Antibody Fv variants against dihydroneopterin aldolase

The starting design is an antibody Fv that sits across helices and neighbouring loops of dihydroneopterin aldolase from Hyphomicrobiales.

Target: MTPLVVKLGGSTAGRIEMEQWIAVLASATLPLVIVPGGGPFADQVRFSQKEMHFSDAAAHEMAILAMEQFGIVIAERHPRFQPARSLHDLEMIVAEGGVPVWLPSQMTRSADIAQSWDVTSDSLAAWLCWQIDSRHLLLCKQVDPGARDLQALVDNGVVDAMLPELLGEETSLYIAGPSSLRLQLAELPMTRIPGRRVRMREAAGGETRG

Starting design: VH: QVQLQESGPGLVKPSETLSLTCTVSGFSVGAYNWHWVRQAPGKGLEWLGVILSSEETFYNTPFTSRLTISVDTSKNQFSLKLSSVTAADTAVYYCARQYEWYLDHWGQGTLVTVSS VL: EIVLTQSPDFQSVTPKEKVTITCRASQSNDAFVHWYQQKPDQSPKLLIKHDSTLESGIPSRFSGSGSGTDFTLTINSLEAEDAATYYCQQRYFARVTFGQGTKLEIK

Here is the predicted structure of the unmutated complex.
């Protein structure tokens, strides 16, 4: 009932995995919302920052716009995919049986979120879960993660450093790499959340001794 | 931490516009989502609507044609206007802050009576 | 559109008893239920968030449980100060729904 938030990693851009994830997500029988990564557009922001020396706050705003640029590419790839810039857009598209592709700049403009490279598309996807009452987050990655607990994934750089602070304790987190994609492609339509569930603690995103 | 205070006229004539303001202290009104909820005498809670930090608004279906919720960041306030009131709109009106998926802080409430 | 139906509407209770209040959603939507207490002439106060998590400062005699369409609020060993009206609530895409309320009175 509440939509699955799916972050489609920007590293899939221009690769066969992008088209394969689009096919999987377009087949889904559960409601979902796509959060685009920044892709090559965010890579250009990083490169340009080194050349022009603009602030991290400016870079963060530009990285959000880069997510929109990749989102436009994703949205045109299937009739079910429609761009969404507001909570009204998200609500309407889901209600009509479509799949919103989130273009985050409008909704995040006044958000109380750190404007730094520690907050990227993973963290914004977790933030969106709070805005739309989603209890489920899927991160589509270009690697199969070895670790299954949240803190190890942060330590290994698989997910954003800020993700544990933005993720709700009751939100289920899934990660899907190439192995999960291959399995799901063999069994369309997508009727369940693909990937591996990440172990989370009742108090923190990983087991800690108090 | 956060304090909310409703203000406005306690008596409104039928067919006129009910206008209330919620003054927020402790946090910026632009950083959160803010709700109006009312309670008719002897009745349960009735959600009226919300204004999001993005300034998008969502109204309960019966009120979509009569209700306006707005924010004034310079005064750290948000407001309710309900047009064309009748005796059925007599209620205690509450403002509330949303945190996560629930309403964690409520104003004291103000009674508005709709009467000739 | 989700309707939340509470049961009972009213209950007269004796101190130290266990009290159970139910909230039924008209359809399963995977959303959390939250519980509020409203004492006479007071504004509502959050008791339980996310089905079962007690809000800070709420006595441990209060507990919540449930899933799907059926949720419960339990008061173990009722105290006189617990005489109040209790409301369940859900949210979906910014829209809030309250149950009709359950009033508890002390005998």
């Amino acid at each position: 009932m509440t939509p699955l938030v799916v972050k489609l990693g920007g590293s899939t851009a221009g690769r066969i995995e992008m088209e394969q994830w689009i096919a999987v997500l377009a087949s889904a029988t559960l409601p979902l919302v796509i959060v685009p990564g920044g892709g090559p557009f965010a890579d250009q922001v990083r490169f340009s920052q080194k050349e022009m020396h603009f602030s991290d706050a400016a870079a963060h705003e530009m990285a959000i716009l880069a997510m929109e640029q990749f989102g436009i590419v994703i949205a045109e790839r299937h009739p079910r995919f429609q761009p969404a810039r507001s909570l009204h857009d998200l609500e309407m598209i889901v209600a009509e049986g479509g799949v919103p592709v989130w273009l985050p700049s409008q909704m995040t403009r006044s958000a109380d979120i750190a404007q730094s490279w520690d907050v990227t598309s993973d963290s914004l996807a977790a933030w969106l879960c709070w805005q739309i009452d989603s209890r489920h987050l899927l991160l589509c990655k270009q690697v199969d993660p070895g670790a299954r607990d949240l803190q190890a994934l942060v330590d290994n750089g698989v997910v954003d450093a800020m993700l544990p602070e933005l993720l709700g304790e009751e939100t289920s987190l899934y990660i899907a790499g190439p192995s999960s994609l291959r399995l799901q492609l063999a069994e369309l339509p997508m009727t369940r959340i693909p990937g591996r569930r990440v172990r989370m603690r009742e108090a923190a995103g990983g087991e800690t001794r108090g | 931490q956060v304090q909310l205070q409703e203000s406005g006229p306690g008596l409104v004539k039928p067919s006129e516009t009910l206008s209330l303001t919620c003054t927020v202290s402790g946090f910026s009104v632009g950083a959160y989502n803010w709700h109006w909820v009312r309670q008719a005498p002897g009745k349960g809670l009735e959600w009226l609507g919300v204004i999001l930090s993005s300034e998008e608004t969502f109204y309960n279906t019966p009120f979509t044609s009569r209700l306006t919720i707005s924010v004034d960041t310079s005064k750290n306030q948000f407001s309710l206007k309900l047009s064309s009131v009748t005796a059925a709109d007599t209620a205690v009106y509450y403002c509330a802050r949303q945190y996560e998926w629930y309403l964690d802080h409520w104003g004291q409430g103000t009674l508005v009576t709709v009467s000739s | 559109e989700i309707v939340l139906t509470q049961s009972p509407d009213f209950q007269s209770v004796t101190p130290k008893e266990k009290v159970t209040i139910t909230c039924r959603a008209s359809q399963s939507n995977d959303a959390f239920v939250h519980w509020y207490q409203q004492k006479p002439d007071q504004s509502p106060k959050l008791l339980i968030k996310h089905d079962s998590t007690l809000e800070s400062g709420i006595p441990s005699r209060f507990s919540g449980s449930g899933s799907g369409t059926d949720f419960t609020l339990t008061i173990n060993s009722l105290e006189a100060e617990d005489a109040a009206t209790y409301y369940c609530q859900q949210r979906y895409f910014a829209r809030v729904t309250f149950g009709q309320g359950t009033k508890l009175e002390i005998k």

Binder residues are marked HC (heavy chain) or LC (light chain), unmarked residues are the target's, and numbering is sequential along each chain. HC Leu52, HC Glu56 and HC Phe58 gather around Leu87, HC Trp101 meets Trp130, and LC Phe93 rests on a largely hydrophobic patch. All structures and binding effects here are computed, and would need experiments to confirm them.

The first design combines HC S53T and LC N29Y, where the original residues hydrogen-bond through their backbones to Ser110 and Thr2, respectively. The predicted hold on the target is neither tighter nor looser. Both bonds persist, probably because neither needs a particular side chain. The start remains the running best.

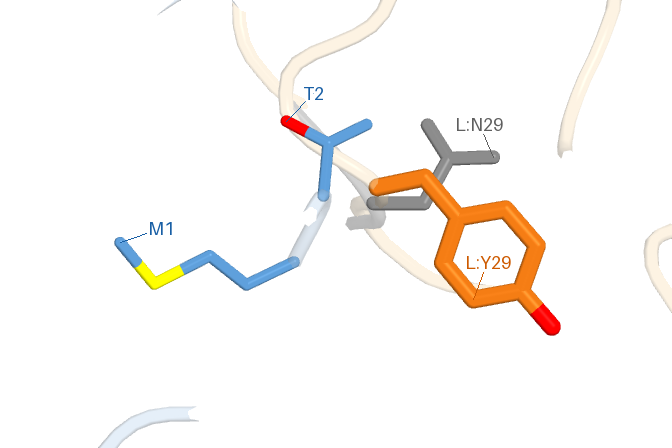
LC N29Y beside Met1 and Thr2, with the old side chain gray, the new one orange and target residues blue. Throughout, dashed lines are the polar contacts of just the one model drawn; the discussion ignores those that don't recur across predictions.

LC Q27M replaces a residue with no steady contact, and LC R91K one that salt-bridges Asp133. With both in place, the running best is predicted to be roughly matched, and it stays. Lysine keeps the bridge, suggesting that either positive side chain serves.

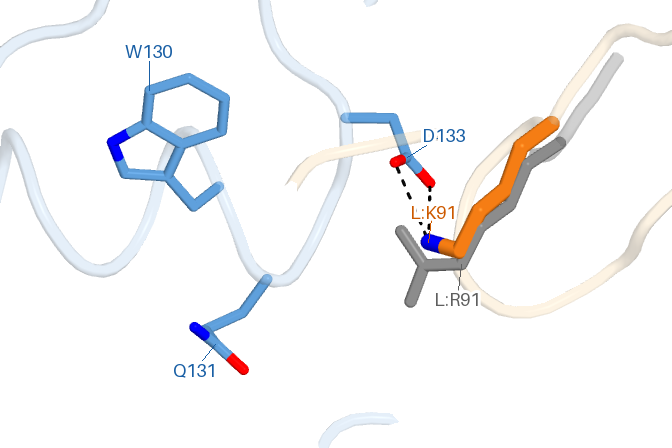
LC R91K with Trp130, Gln131 and Asp133.

Next come HC W101R and LC D30T. The tryptophan lies against and hydrogen-bonds to Trp130 and Asp133, while the aspartate bonds to Thr2 and His136 and salt-bridges Arg135. Predicted binding moves sharply upward, making this the running best. HC Arg101 still lies against Trp130, salt-bridges Asp133, and hydrogen-bonds to Thr171 and the Ser134 backbone. LC Thr30 contacts Met1, Thr2 and Arg135, and HC Tyr32 gains Asp112. A long, positive hydrogen-bond donor plausibly suits this acidic spot, though the two substitutions are not tested separately.

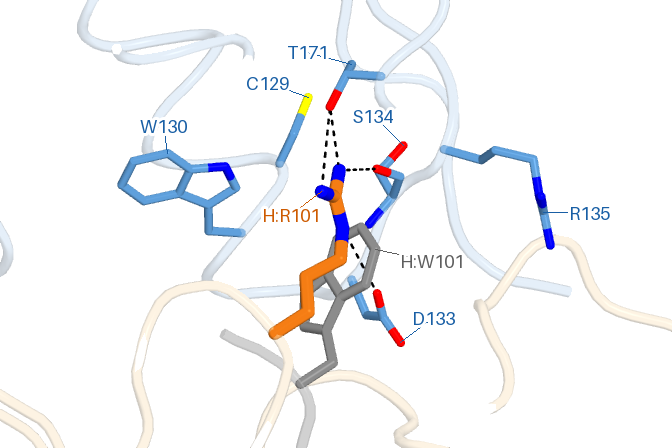
HC W101R with Cys129, Trp130, Asp133, Ser134, Arg135 and Thr171.

HC R101Q replaces that arginine, alongside LC A31V, where alanine's backbone bonds to Arg135. The pair renders the modelled binder far less sticky. Glutamine hydrogen-bonds to Asp133 but lacks the salt bridge and the bonds to Ser134 and Thr171, and valine touches Thr2 instead of Arg135. The thinner polar network probably contributes.

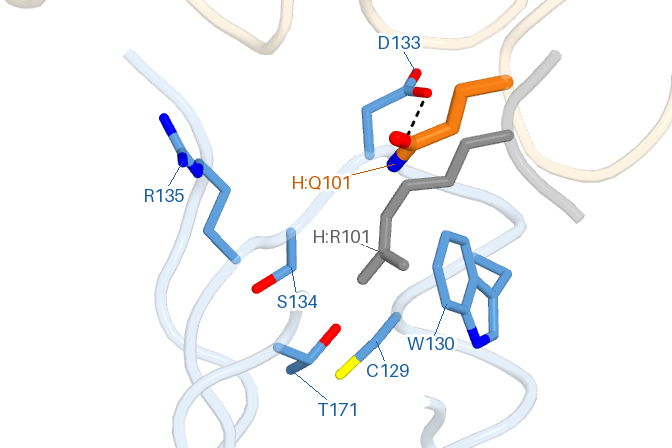
HC R101Q with Trp130, Asp133, Ser134 and Thr171.

HC Y32A and HC R101L replace the tyrosine on Asp112 and the arginine on Asp133. The computed consequence for complex formation is a large loss. Alanine makes no lasting contact, and leucine rests on Trp130 and Asp133 without polar bonds. Packing alone seems insufficient, although either substitution could be responsible.

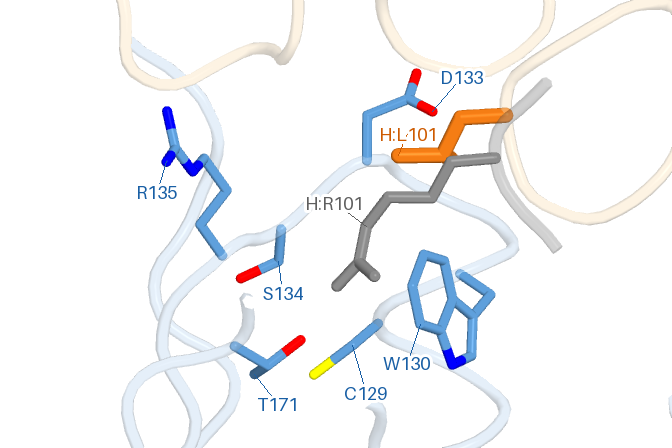
HC R101L with Trp130, Asp133, Ser134 and Thr171.

HC A31S changes an alanine that lies against Asp112 and shares a backbone bond with it, and LC T30D changes the threonine on Met1, Thr2 and Arg135. The predicted hold is much looser. Serine only grazes Ser110 and Asp112, while aspartate bonds to His136 and leans on Met1 and Arg135. Lost backbone bonds to Asp112 and Arg135 may explain the drop.

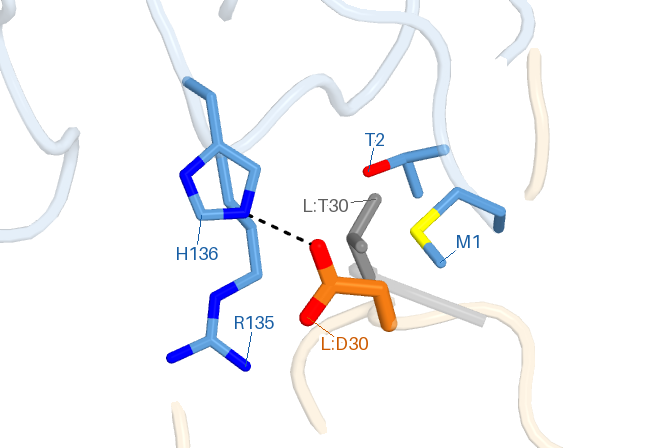
LC T30D with Met1, Thr2, Arg135 and His136.

HC R101W and LC D51W replace the salt-bridge partners of Asp133 and Arg135, respectively. With these made, the running best is expected to be the better binder by far. The variant cannot be placed reliably, so its contacts are unknown, but removing two charge pairs is a plausible cause.

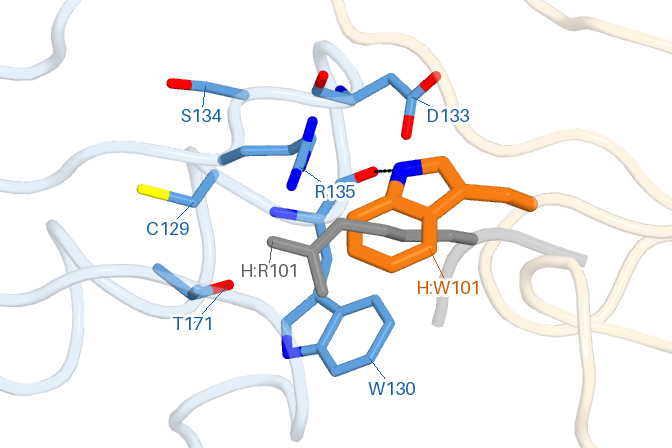
HC R101W with Trp130, Asp133, Ser134 and Arg135.

LC T30D, at the threonine beside the target's N-terminus, is now paired with LC F32L, whose original ring lies on Arg135 and Glu170. The direction of predicted binding is downward. Leucine keeps both neighbours and aspartate bonds to His136, but HC Tyr32 loses Asp112. That loss, or the absence of a flat ring against Arg135, may matter.

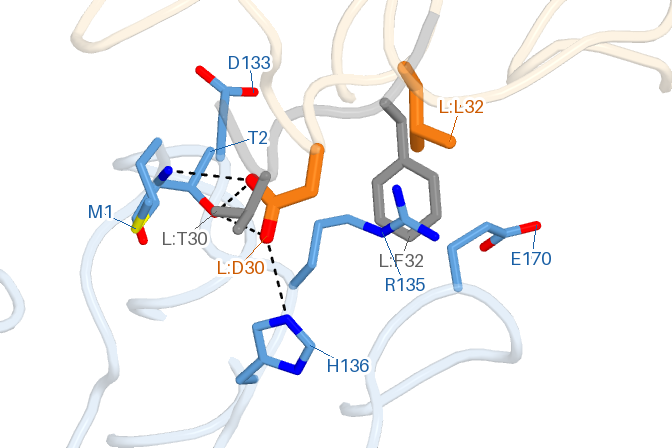
LC T30D and LC F32L with Thr2, Arg135, His136 and Glu170.

LC F32D replaces the same ring, and LC F93N the one covering Pro3, Leu87, Leu90, Glu91, Val94 and Ile132. The binder is computed to be far less sticky, with no dependable binding position. Small polar residues would probably leave the hydrophobic patch uncovered and put negative charge near Glu170.

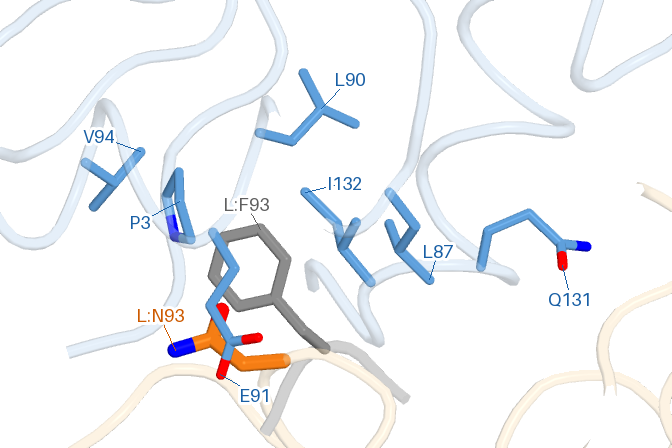
LC F93N laid onto the earlier design's pose, with Pro3, Leu87, Leu90, Val94 and Ile132.

HC Q98R changes a glutamine that brushes Trp130, and LC R95Y an arginine that salt-bridges Glu91. The predicted result for complex formation is a gain, and both carry forward into the running best. LC Tyr95 lies against Glu91 and hydrogen-bonds to it. HC Arg98 only skims Trp130 and Gln131, but neighbouring HC Tyr99 now engages Asp112 and Trp130. The benefit could come from the new packing on Glu91, a resettled heavy-chain loop, or both.

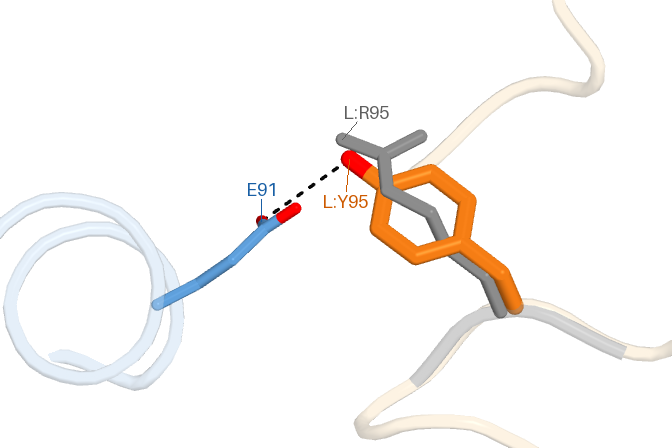
LC R95Y with Glu91.

LC N29D and LC T30D alter residues whose backbones bond to Thr2 and Arg135. The modelled hold is about as tight as before, so the running best stands. Those bonds survive, and LC Asp30 adds a salt bridge to Arg135 and a bond to His136. The cost of stripping water from the charges may offset these additions.

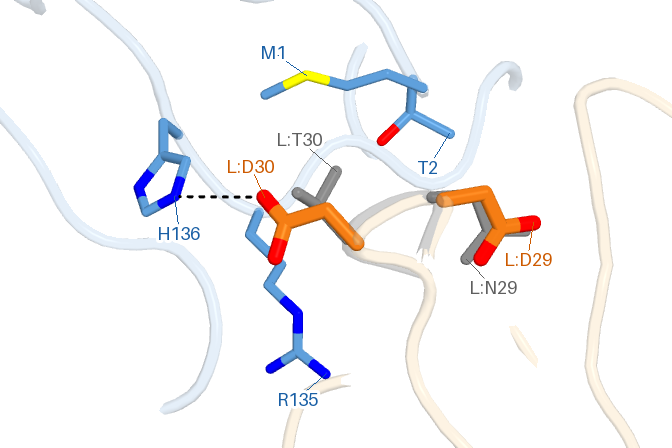
LC T30D and LC N29D with Met1, Thr2, Arg135 and His136.

LC F32H and LC F93V exchange the rings on Arg135 and Glu170 and on the patch around Leu90. Against this design, the running best is predicted to bind far better. No trustworthy pose emerges. Valine may be too small for the patch, or histidine too polar for its site.

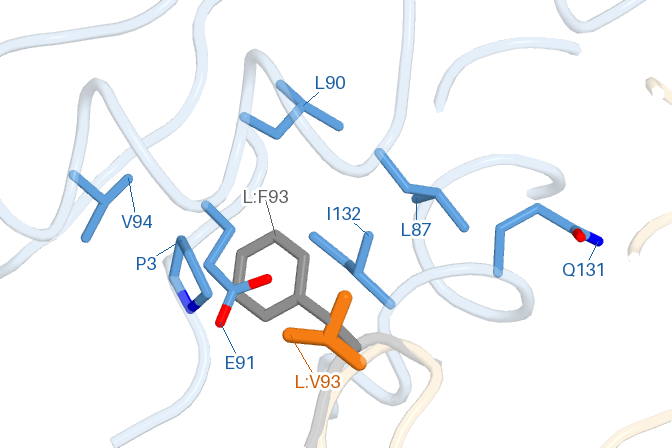
LC F93V with Pro3, Leu87, Leu90, Val94 and Ile132.

LC N29F replaces the asparagine bonded to Thr2, and LC Y95W the tyrosine on Glu91. Predicted binding shows no clear movement, and neither is kept. Phenylalanine trades the Thr2 bonds for contact with Met1. Tryptophan reproduces tyrosine's contacts, suggesting that either aromatic hydrogen-bond donor fits.

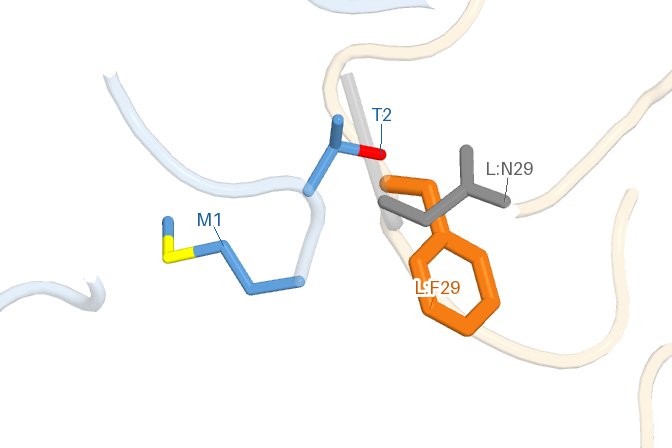
LC N29F with Met1 and Thr2.

LC T30D, at the backbone contact with Arg135, comes with LC Y92A, where tyrosine lightly touches Met1, Thr2 and Val94. The modelled binder is no more or less sticky, leaving the running best unchanged. Aspartate salt-bridges Arg135, alanine has no steady partner, and LC Tyr95 loses its bond to Glu91. Gains and losses may cancel.

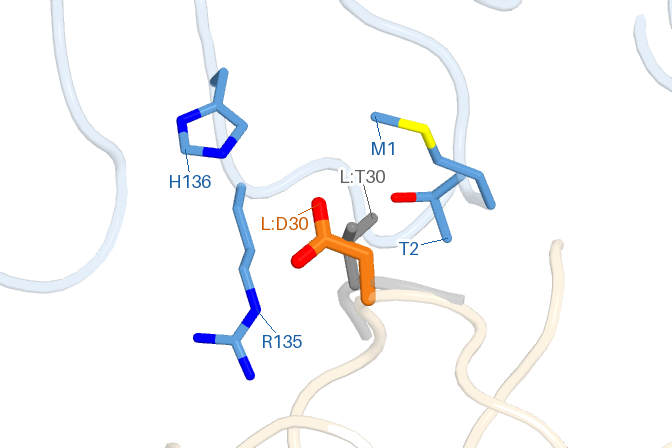
LC T30D with Met1, Thr2, Arg135 and His136.

HC E56P replaces a glutamate that touches Ser86 and hydrogen-bonds to Leu87 and His88, and HC R98W the arginine skimming Trp130 and Gln131. The expected consequence for complex formation is a loss. Tryptophan reaches Leu87 and Gln131, but proline contacts only His88, HC Thr57 loses its bond there, and HC Ala31 leaves Asp112. The added packing apparently cannot replace the lost hydrogen bonds.

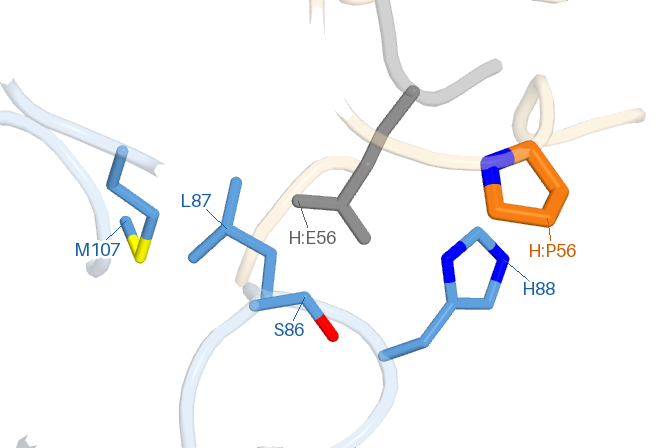
HC E56P with Ser86, Leu87, His88 and Met107.

The best design overall carries HC Q98R, HC W101R, LC D30T and LC R95Y. It has a confidently modelled interface and is predicted to bind far better than the start.

Final design: VH: QVQLQESGPGLVKPSETLSLTCTVSGFSVGAYNWHWVRQAPGKGLEWLGVILSSEETFYNTPFTSRLTISVDTSKNQFSLKLSSVTAADTAVYYCARRYERYLDHWGQGTLVTVSS VL: EIVLTQSPDFQSVTPKEKVTITCRASQSNTAFVHWYQQKPDQSPKLLIKHDSTLESGIPSRFSGSGSGTDFTLTINSLEAEDAATYYCQQRYFAYVTFGQGTKLEIK

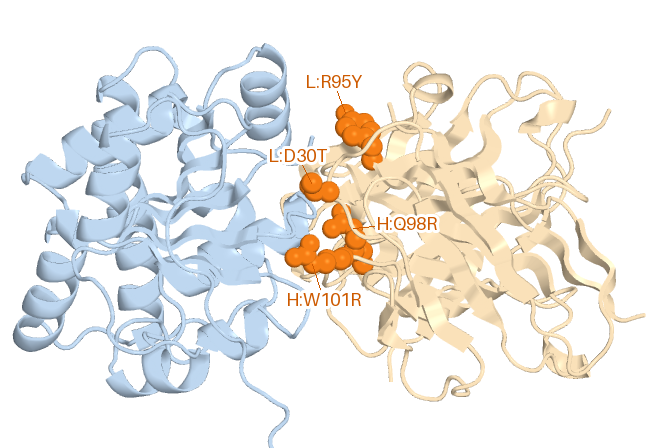
The final complex, with the target pale blue, the binder pale orange and side chains that differ from the start as orange spheres.

The predictions favor a binder that combines polar contacts around Asp133 with aromatic cover nearby, although paired substitutions make each position's share an inference. HC 101 does best with arginine, which pairs with Asp133 while reaching the target backbone and Thr171. Phenylalanine is favored at LC 93, on the hydrophobic patch, and at LC 32, against Arg135 and Glu170. LC 95 suits an aromatic residue that can hydrogen-bond to Glu91, with tyrosine's gain seen alongside HC Arg98. Also worth keeping are LC Asp51 opposite Arg135, HC Glu56 at Leu87 and His88, and HC Ala31, HC Tyr32 and HC Tyr99 around Asp112.

The predictions disfavor designs with an uncharged residue at HC 101, smaller or polar replacements for the two light-chain phenylalanines, or proline at HC 56. LC 29 tolerates varied side chains, and an extra salt bridge from LC 30 brings no evident gain in predicted binding.